We began with a 63-residue helical minibinder, modelled against the C-terminal domain of VPS28 (vacuolar protein sorting-associated protein 28 homolog) from Schizosaccharomyces pombe.

The target: SIAKSIAGLVQNFITTLDAIRLNFIAKDQLHPLLSELIVSMDDLTESLKIQVSCRNKLVQWLIKINNMNITDQLNDVEKRELLYDLEQAYAECYSLL

The starting design: QTFSDEERAEKRLELRQRLREAGISDPEEIADAIDEFIEEKGMEESPDTIAFVLEFIIEVLNN

Backbone model:
């Protein structure tokens, strides 16, 4: 249902943002969070037959994180950039609905 | 279908109370409750209904 798609997306945004703010920024922590976020975004956008430009930036982050070594964490610059990009993606999704 | 500010506020408060009385806090259960509410109130899948759902979910999950 549309409510389940929206709830999943909102929950995934909140969870991912909270995790990063609490400094859970290692590859094995971020990859599943970002992956689930992108999947929930695709579920909603396919249901509503809309496109969101923010998806491309998040996919770029997922690719970057996937290429990290298993012991790597984002540095402070990357952490701030990811938070900004996620906040912008959240705002875009909000405005489109 | 469009909602006045008063109608939106009344619907939000009613649904909030239902979640509280039922002890619902899990996102999947929240979505189920929203689906039942929408059907009961005859709310169509309109931009206003989608906005109501989004704003309600953000409110509930953020605090």
């Amino acid at each position: 249902s549309i409510a389940k798609s929206i709830a999943g997306l909102v929950q995934n945004f909140i969870t991912t943002l909270d995790a990063i703010r609490l400094n859970f920024i290692a590859k094995d922590q971020l990859h599943p969070l970002l992956s689930e976020l992108i999947v929930s975004m695709d579920d909603l956008t396919e249901s509503l037959k809309i496109q969101v430009s923010c998806r491309n930036k998040l996919v770029q982050w997922l690719i970057k994180i996937n290429n990290m070594n298993i012991t790597d964490q984002l540095n402070d610059v990357e952490k701030r950039e990811l938070l900004y990009d996620l906040e912008q993606a959240y705002a875009e999704c909000y405005s489109l609905l | 279908q469009t909602f006045s500010d008063e109608e939106r506020a009344e619907k939000r408060l009613e649904l909030r109370q239902r979640l509280r009385e039922a002890g619902i806090s899990d996102p999947e259960e929240i979505a189920d409750a929203i689906d039942e509410f929408i059907e009961e109130k005859g709310m169509e899948e309109s931009p206003d209904t989608i906005a109501f759902v989004l704003e309600f979910i953000i409110e509930v999950l953020n605090n």

The binder's third helix laid Ile50, Val53, Leu54, Ile57, Ile58 and Leu61 across a largely hydrophobic target patch that included Ile6, Val10, Tyr94 and Leu97. From its second helix, Pro27 rested on target Gln11, and Ala31 and Ile34 on target Ala3. Binder Asp32 formed a salt bridge with target Lys4, and binder Asp35 a hydrogen bond with target Ser1.

All structures here were computer-generated, and the effects on binding were predicted from them, not measured. Each mutant was built on, and compared with, the best binder up to that point, which I'll call the working design.

## Ala51Ser + Leu54Phe

In the Ala51Ser + Leu54Phe mutant, predicted recognition of the target improved over the starting design. Binder Leu54 had lain against target Ile6, Tyr94 and Leu97. Phenylalanine kept those partners and also reached Val10 and Cys93, while the new serine only grazed target Leu97. Fuller hydrophobic packing by the ring seemed the likelier cause, though the changes were not tested separately. Both entered the working design.

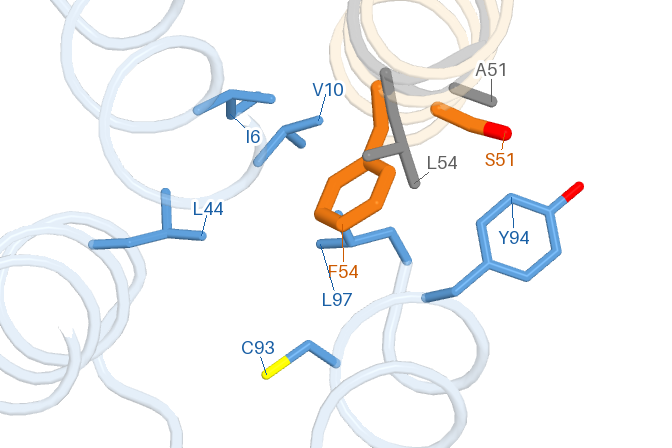
Leu54Phe + Ala51Ser, with old side chains in gray, new ones in orange, and target residues, including Ile6, Val10, Cys93, Tyr94 and Leu97, in blue. Each close-up shows one of several predicted models, with close polar atoms joined by dashes; some don't hold up in repeat predictions, and the text doesn't count them.

## Phe54Glu + Ile57Met

Taken as a pair, Phe54Glu + Ile57Met appeared to disfavor predicted binding strongly. The mutant could not be placed reliably on the target, so there were no new contacts to read. Binder Phe54 and Ile57 had both covered target Ile6 and Val10, and a carboxylate would plausibly be costly to bury there. Neither change was kept.

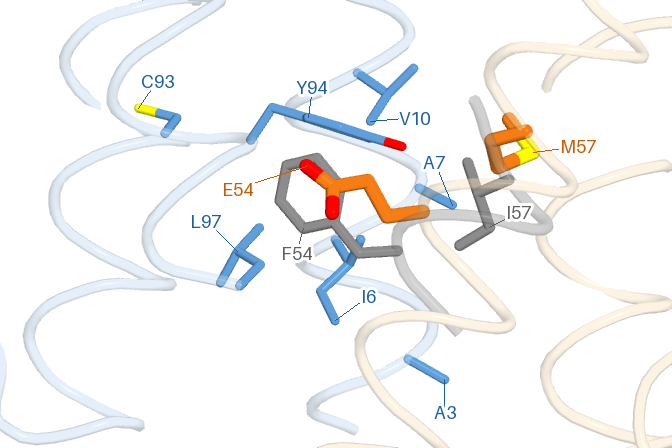
Phe54Glu + Ile57Met near target Ile6, Ala7, Val10 and Tyr94.

## Pro27Leu + Asp35Arg + Ile50Leu + Ile57Arg

Versus the working design, Pro27Leu + Asp35Arg + Ile50Leu + Ile57Arg was predicted to bind far worse, and was dropped. Its position on the target was uncertain. One arginine replaced the hydrogen-bond partner of target Ser1, and the other put a charge where isoleucine had met target Ile6, Ala7 and Val10. Either could have hurt, as could the leucines.

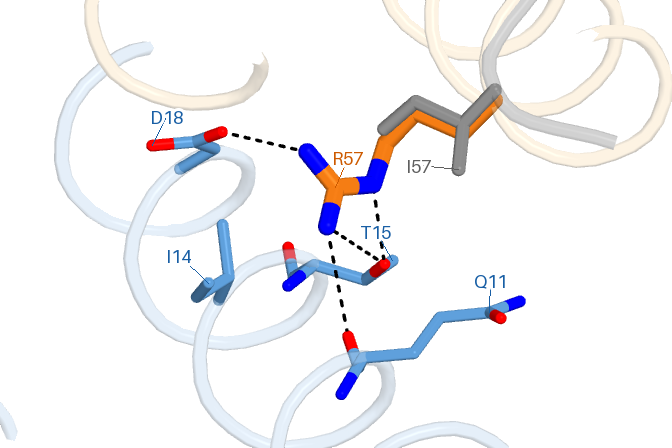
Ile57Arg, with the old binder laid onto the new pose, beside target Gln11, Ile14, Thr15 and Asp18.

## Glu55Gln + Ile58Val

With Glu55Gln + Ile58Val, computed binding improved. In the working design, binder Glu55 had both leaned on and hydrogen-bonded to target Tyr94; glutamine kept only the packing. Binder Val58 met target Val10 and Tyr94, just as isoleucine had. The contacts did not explain the gain, though shedding a charge or a little bulk beside the tyrosine may have helped. Both changes were carried forward.

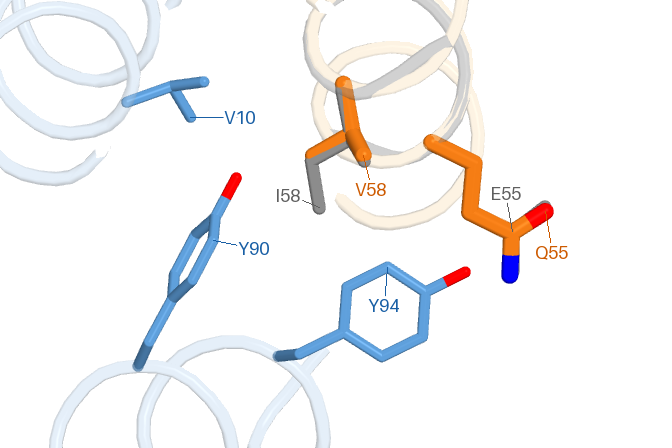
Ile58Val + Glu55Gln with target Val10, Tyr90 and Tyr94.

## Lys11Tyr + Asn62Thr

The Lys11Tyr + Asn62Thr mutant was expected to bind about as well as the working design. Binder position 11, on the first helix, made no lasting target contact in either form. Binder Asn62 had brushed target Ile14 and Tyr90; threonine settled against Ile14, while binder Val53 lost its packing on target Ile6. These shifts may have cancelled out, and the working design stood.

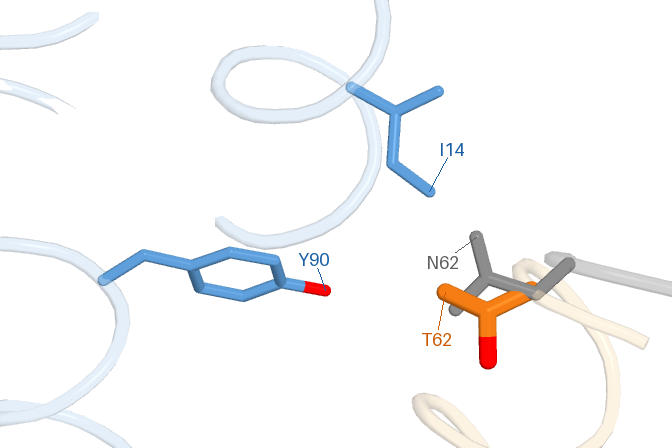
Asn62Thr beside target Ile14 and Tyr90.

## Asp32Tyr + Phe54Val

In the Asp32Tyr + Phe54Val mutant, modelled recognition was poorer than in the working design. Tyrosine gave up the salt bridge to target Lys4 and found no steady partner. Valine still met target Ile6, Tyr94 and Leu97, but fell short of Val10 and Cys93. Either loss could have mattered, and both changes were discarded.

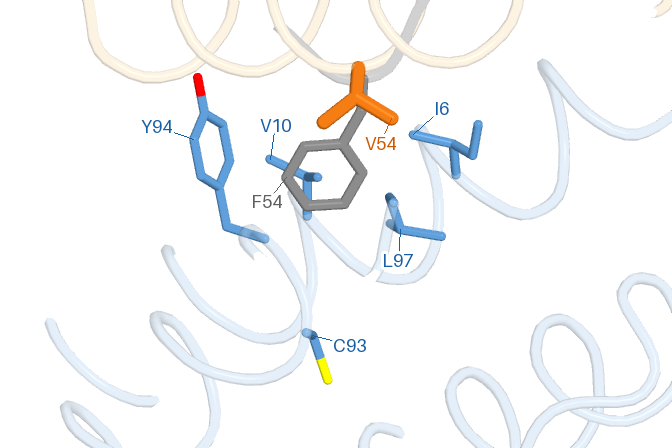
Phe54Val among target Ile6, Val10, Cys93, Tyr94 and Leu97.

## Asp32Met + Ser51Val

Together, Asp32Met + Ser51Val appeared to weaken predicted binding greatly. Uncharged methionine could not maintain the salt bridge to target Lys4. Valine, like serine before it, only skimmed target Leu97, but nearby binder Phe54 slipped off target Cys93. This again suggested a role for the charge pair, perhaps compounded by disturbed ring packing. The mutant was set aside.

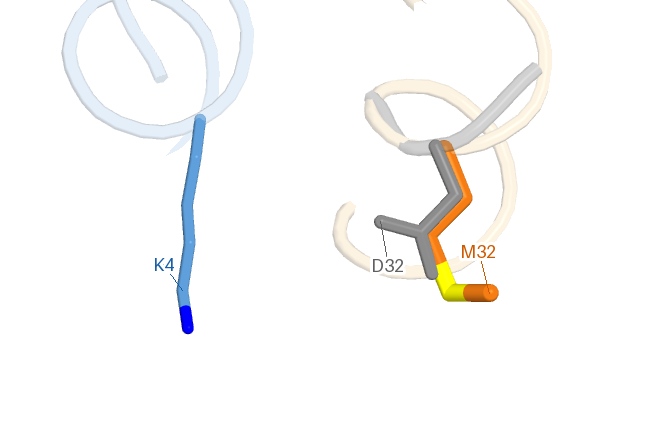
Asp32Met with target Lys4.

## Ala31Trp + Glu45Leu + Ser51Met + Leu61Ser

With Ala31Trp + Glu45Leu + Ser51Met + Leu61Ser, computed binding deteriorated sharply. There were new contacts: the tryptophan added target Ala7, the loop leucine lay against target Ile2, and the methionine found target Ser95. But binder Ser61 no longer covered target Val10, the salt bridge broke, and binder Pro27 and Phe54 lost target Gln11 and Leu97, respectively. A bulky ring in alanine's place may have shifted the whole binder. The set was rejected.

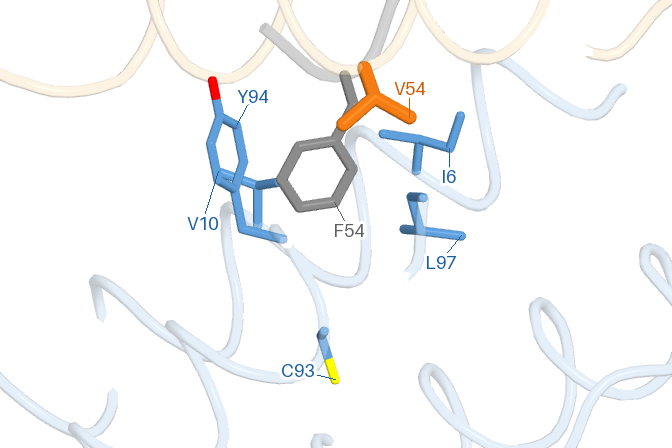
Ala31Trp against target Ala3, Lys4 and Ala7.

## Ala31Leu + Val58Glu

The Ala31Leu + Val58Glu mutant was expected to bind far less avidly, and was not kept. Binder Glu58 hydrogen-bonded to target Tyr90 and Tyr94, but abandoned Val10 and brought a charge to the hydrophobic patch. Binder Leu31 reached target Ala7, as tryptophan had, and again binder Pro27 and Phe54 came away from target Gln11 and Leu97. That repetition hinted at crowding around binder position 31.

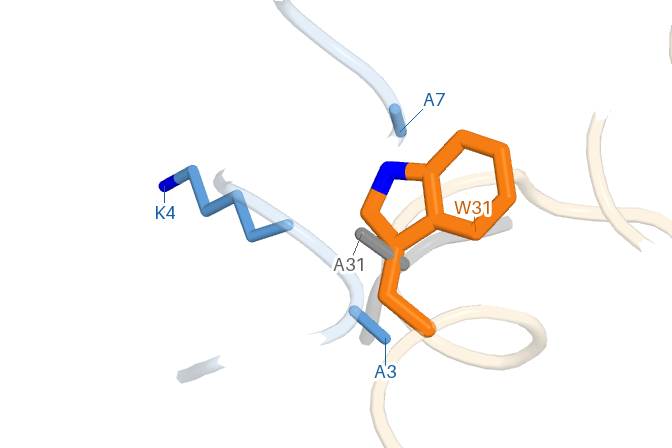
Ala31Trp alongside target Ala3, Lys4 and Ala7.



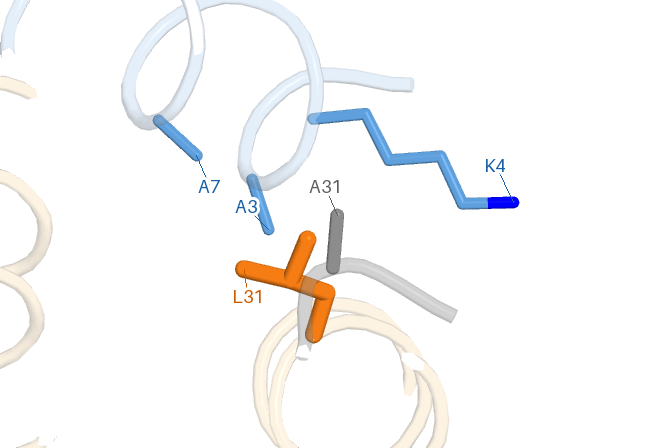
Ala31Leu against target Ala3, Lys4 and Ala7.

## Ile50Leu + Val53Trp

Versus the working design, Ile50Leu + Val53Trp was predicted to bind far worse. Binder Val53 had nestled against target Ala3 and Ile6, whereas tryptophan made no stable contact, perhaps because it could not fit. Binder position 50 traded target Leu97 and Leu48 for Ile2. New contacts elsewhere, including a hydrogen bond from binder Ser51 to the backbone of target Leu97, evidently did not compensate. Neither change survived.

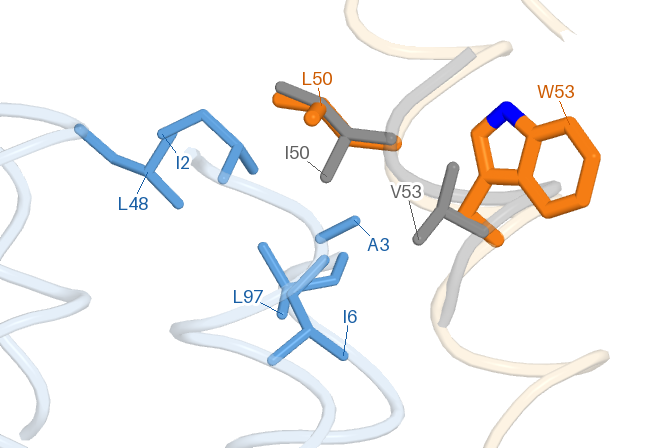
Ile50Leu + Val53Trp with target Ile2, Ala3, Ile6, Leu48 and Leu97.

## Glu45Leu + Thr49Val + Val53Ile + Asn62Ser

With Glu45Leu + Thr49Val + Val53Ile + Asn62Ser, predicted recognition improved, and all four changes joined the working design. The contacts offered little explanation. Binder positions 45 and 62 still only brushed the target, position 49 had no steady partner, and Ile53 met target Ala3 and Ile6 as valine had. Its extra carbon may have filled that space more snugly, but no mutant isolated it.

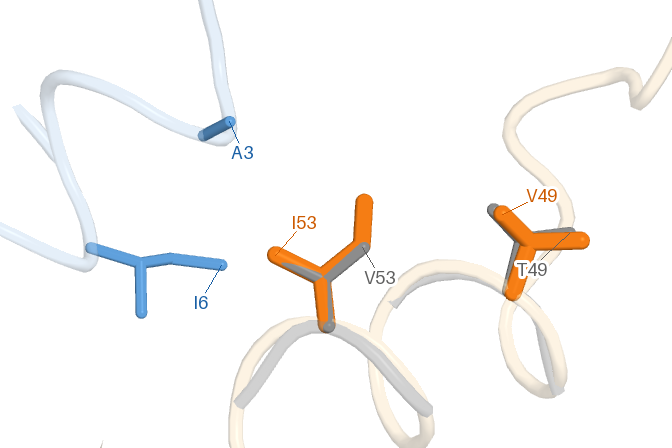
Val53Ile + Thr49Val with target Ala3 and Ile6.

## Pro27Tyr + Asp35Trp + Ile50Tyr + Ser51Met

As a group, Pro27Tyr + Asp35Trp + Ile50Tyr + Ser51Met appeared to disfavor computed binding severely, and was dropped. No dependable arrangement of the complex emerged. Binder Pro27 and Asp35 had engaged target Gln11 and Ser1, while binder Ile50 and Ser51 had lightly touched target Leu97. Every replacement was larger, so crowding was one possible cause.

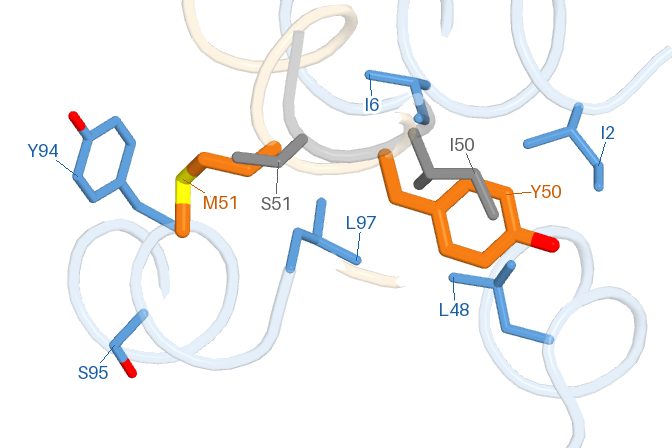
Ile50Tyr + Ser51Met near target Ile2, Ile6, Leu48 and Leu97.

## Ile53Leu + Phe54Trp

Compared with the working design, Ile53Leu + Phe54Trp was predicted to bind worse. Tryptophan kept all of phenylalanine's partners and added target Leu9 and Tyr90. Binder Leu53, however, lost target Ala3 and scarcely reached Ile6. The larger ring may have lifted its neighbor away, or leucine may have suited that spot less than a beta-branched side chain. The working design stayed as it was.

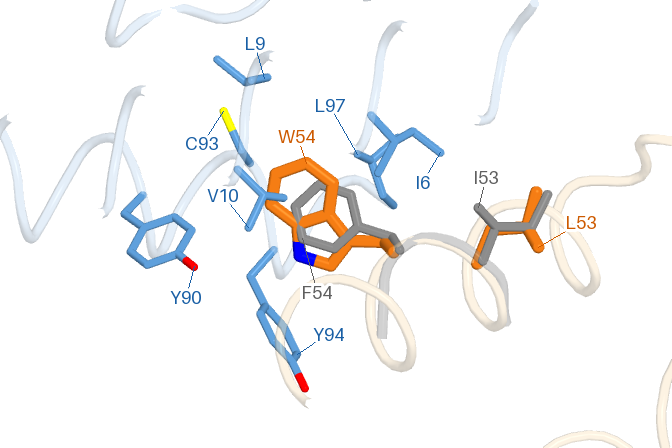
Phe54Trp + Ile53Leu among target Ile6, Leu9, Val10, Tyr90 and Tyr94.

## Asp32Gln + Val58Phe

With Asp32Gln + Val58Phe, modelled binding fell steeply. Glutamine lost the salt bridge to target Lys4, as every replacement of binder Asp32 had. Binder Phe58 lay against target Tyr90 and Tyr94 but left Val10, and binder Gln55 exchanged its packing on target Tyr94 for a hydrogen bond. The missing charge and the added bulk were both plausible causes, and neither change was retained.

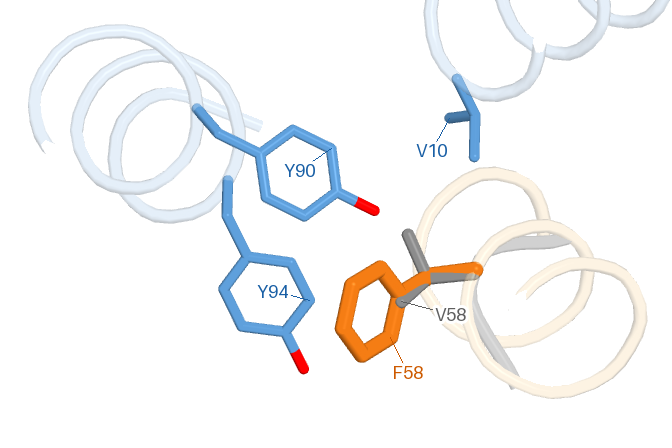
Val58Phe with target Val10, Tyr90 and Tyr94.

## Leu13Asn + Arg16Leu + Glu28Asp + Phe37Leu

The Leu13Asn + Arg16Leu + Glu28Asp + Phe37Leu mutant was expected to bind more avidly, and became the working design. Binder positions 13, 16 and 37 had no persistent target contact before or after, and Asp28 only grazed target Lys4, as glutamate had. The contacts left the gain unexplained; an effect on the binder's own helical packing was possible.

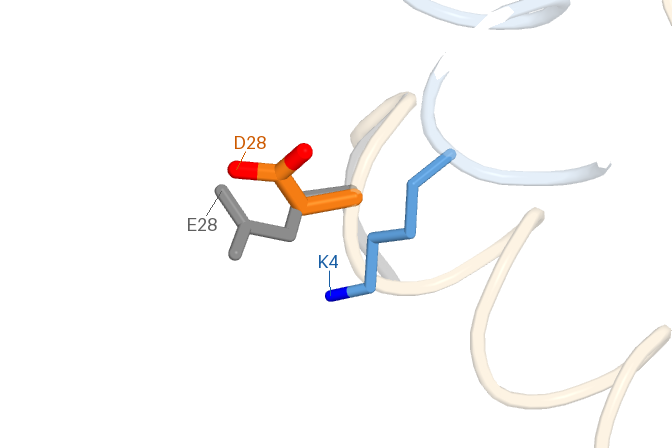
Glu28Asp beside target Lys4.

## The design and its lessons

That mutant was the best overall, with a confidently modelled interface and far better predicted binding than the start. It carried Leu13Asn + Arg16Leu + Glu28Asp + Phe37Leu + Glu45Leu + Thr49Val + Ala51Ser + Val53Ile + Leu54Phe + Glu55Gln + Ile58Val + Asn62Ser.

Its sequence: QTFSDEERAEKRNELLQRLREAGISDPDEIADAIDELIEEKGMELSPDVISFIFQFIVEVLSN

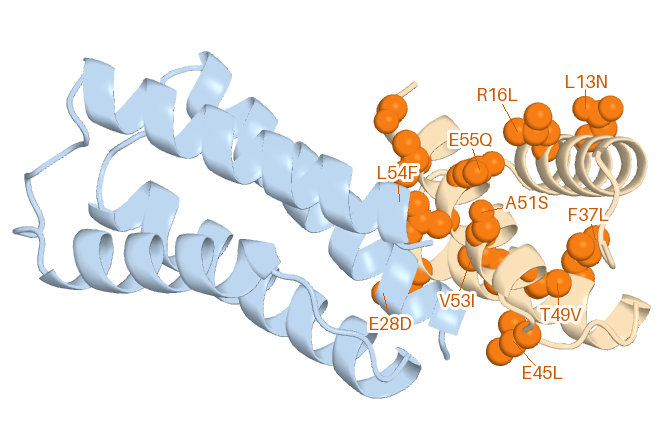
The final complex, with the target in pale blue, the binder in pale orange, and side chains that differ from the start as orange spheres.

So what did this target want? Changes always came in groups, so the lessons for single positions are inferences. The predictions favored a closely fitted hydrophobic face over target Ala3, Ile6, Val10, Tyr94 and Leu97. On the binder, that meant phenylalanine at 54, beta-branched aliphatic residues at 53, 57 and 58, and leucine at 61, with Leu45, Ile50 and a neutral Gln55 around the edge. On the binder's second helix, they favored keeping Pro27, a small Ala31, Ile34 and Asp35, along with Asp32 to pair with target Lys4.

They disfavored binders with a charge at 54, 57 or 58, with valine or tryptophan at 54, with large side chains at 31, 51, 53 or 58, or without the salt bridge. Above all, they favored preserving the existing fit, since mutants that gained contacts while giving up central ones were predicted to bind worse.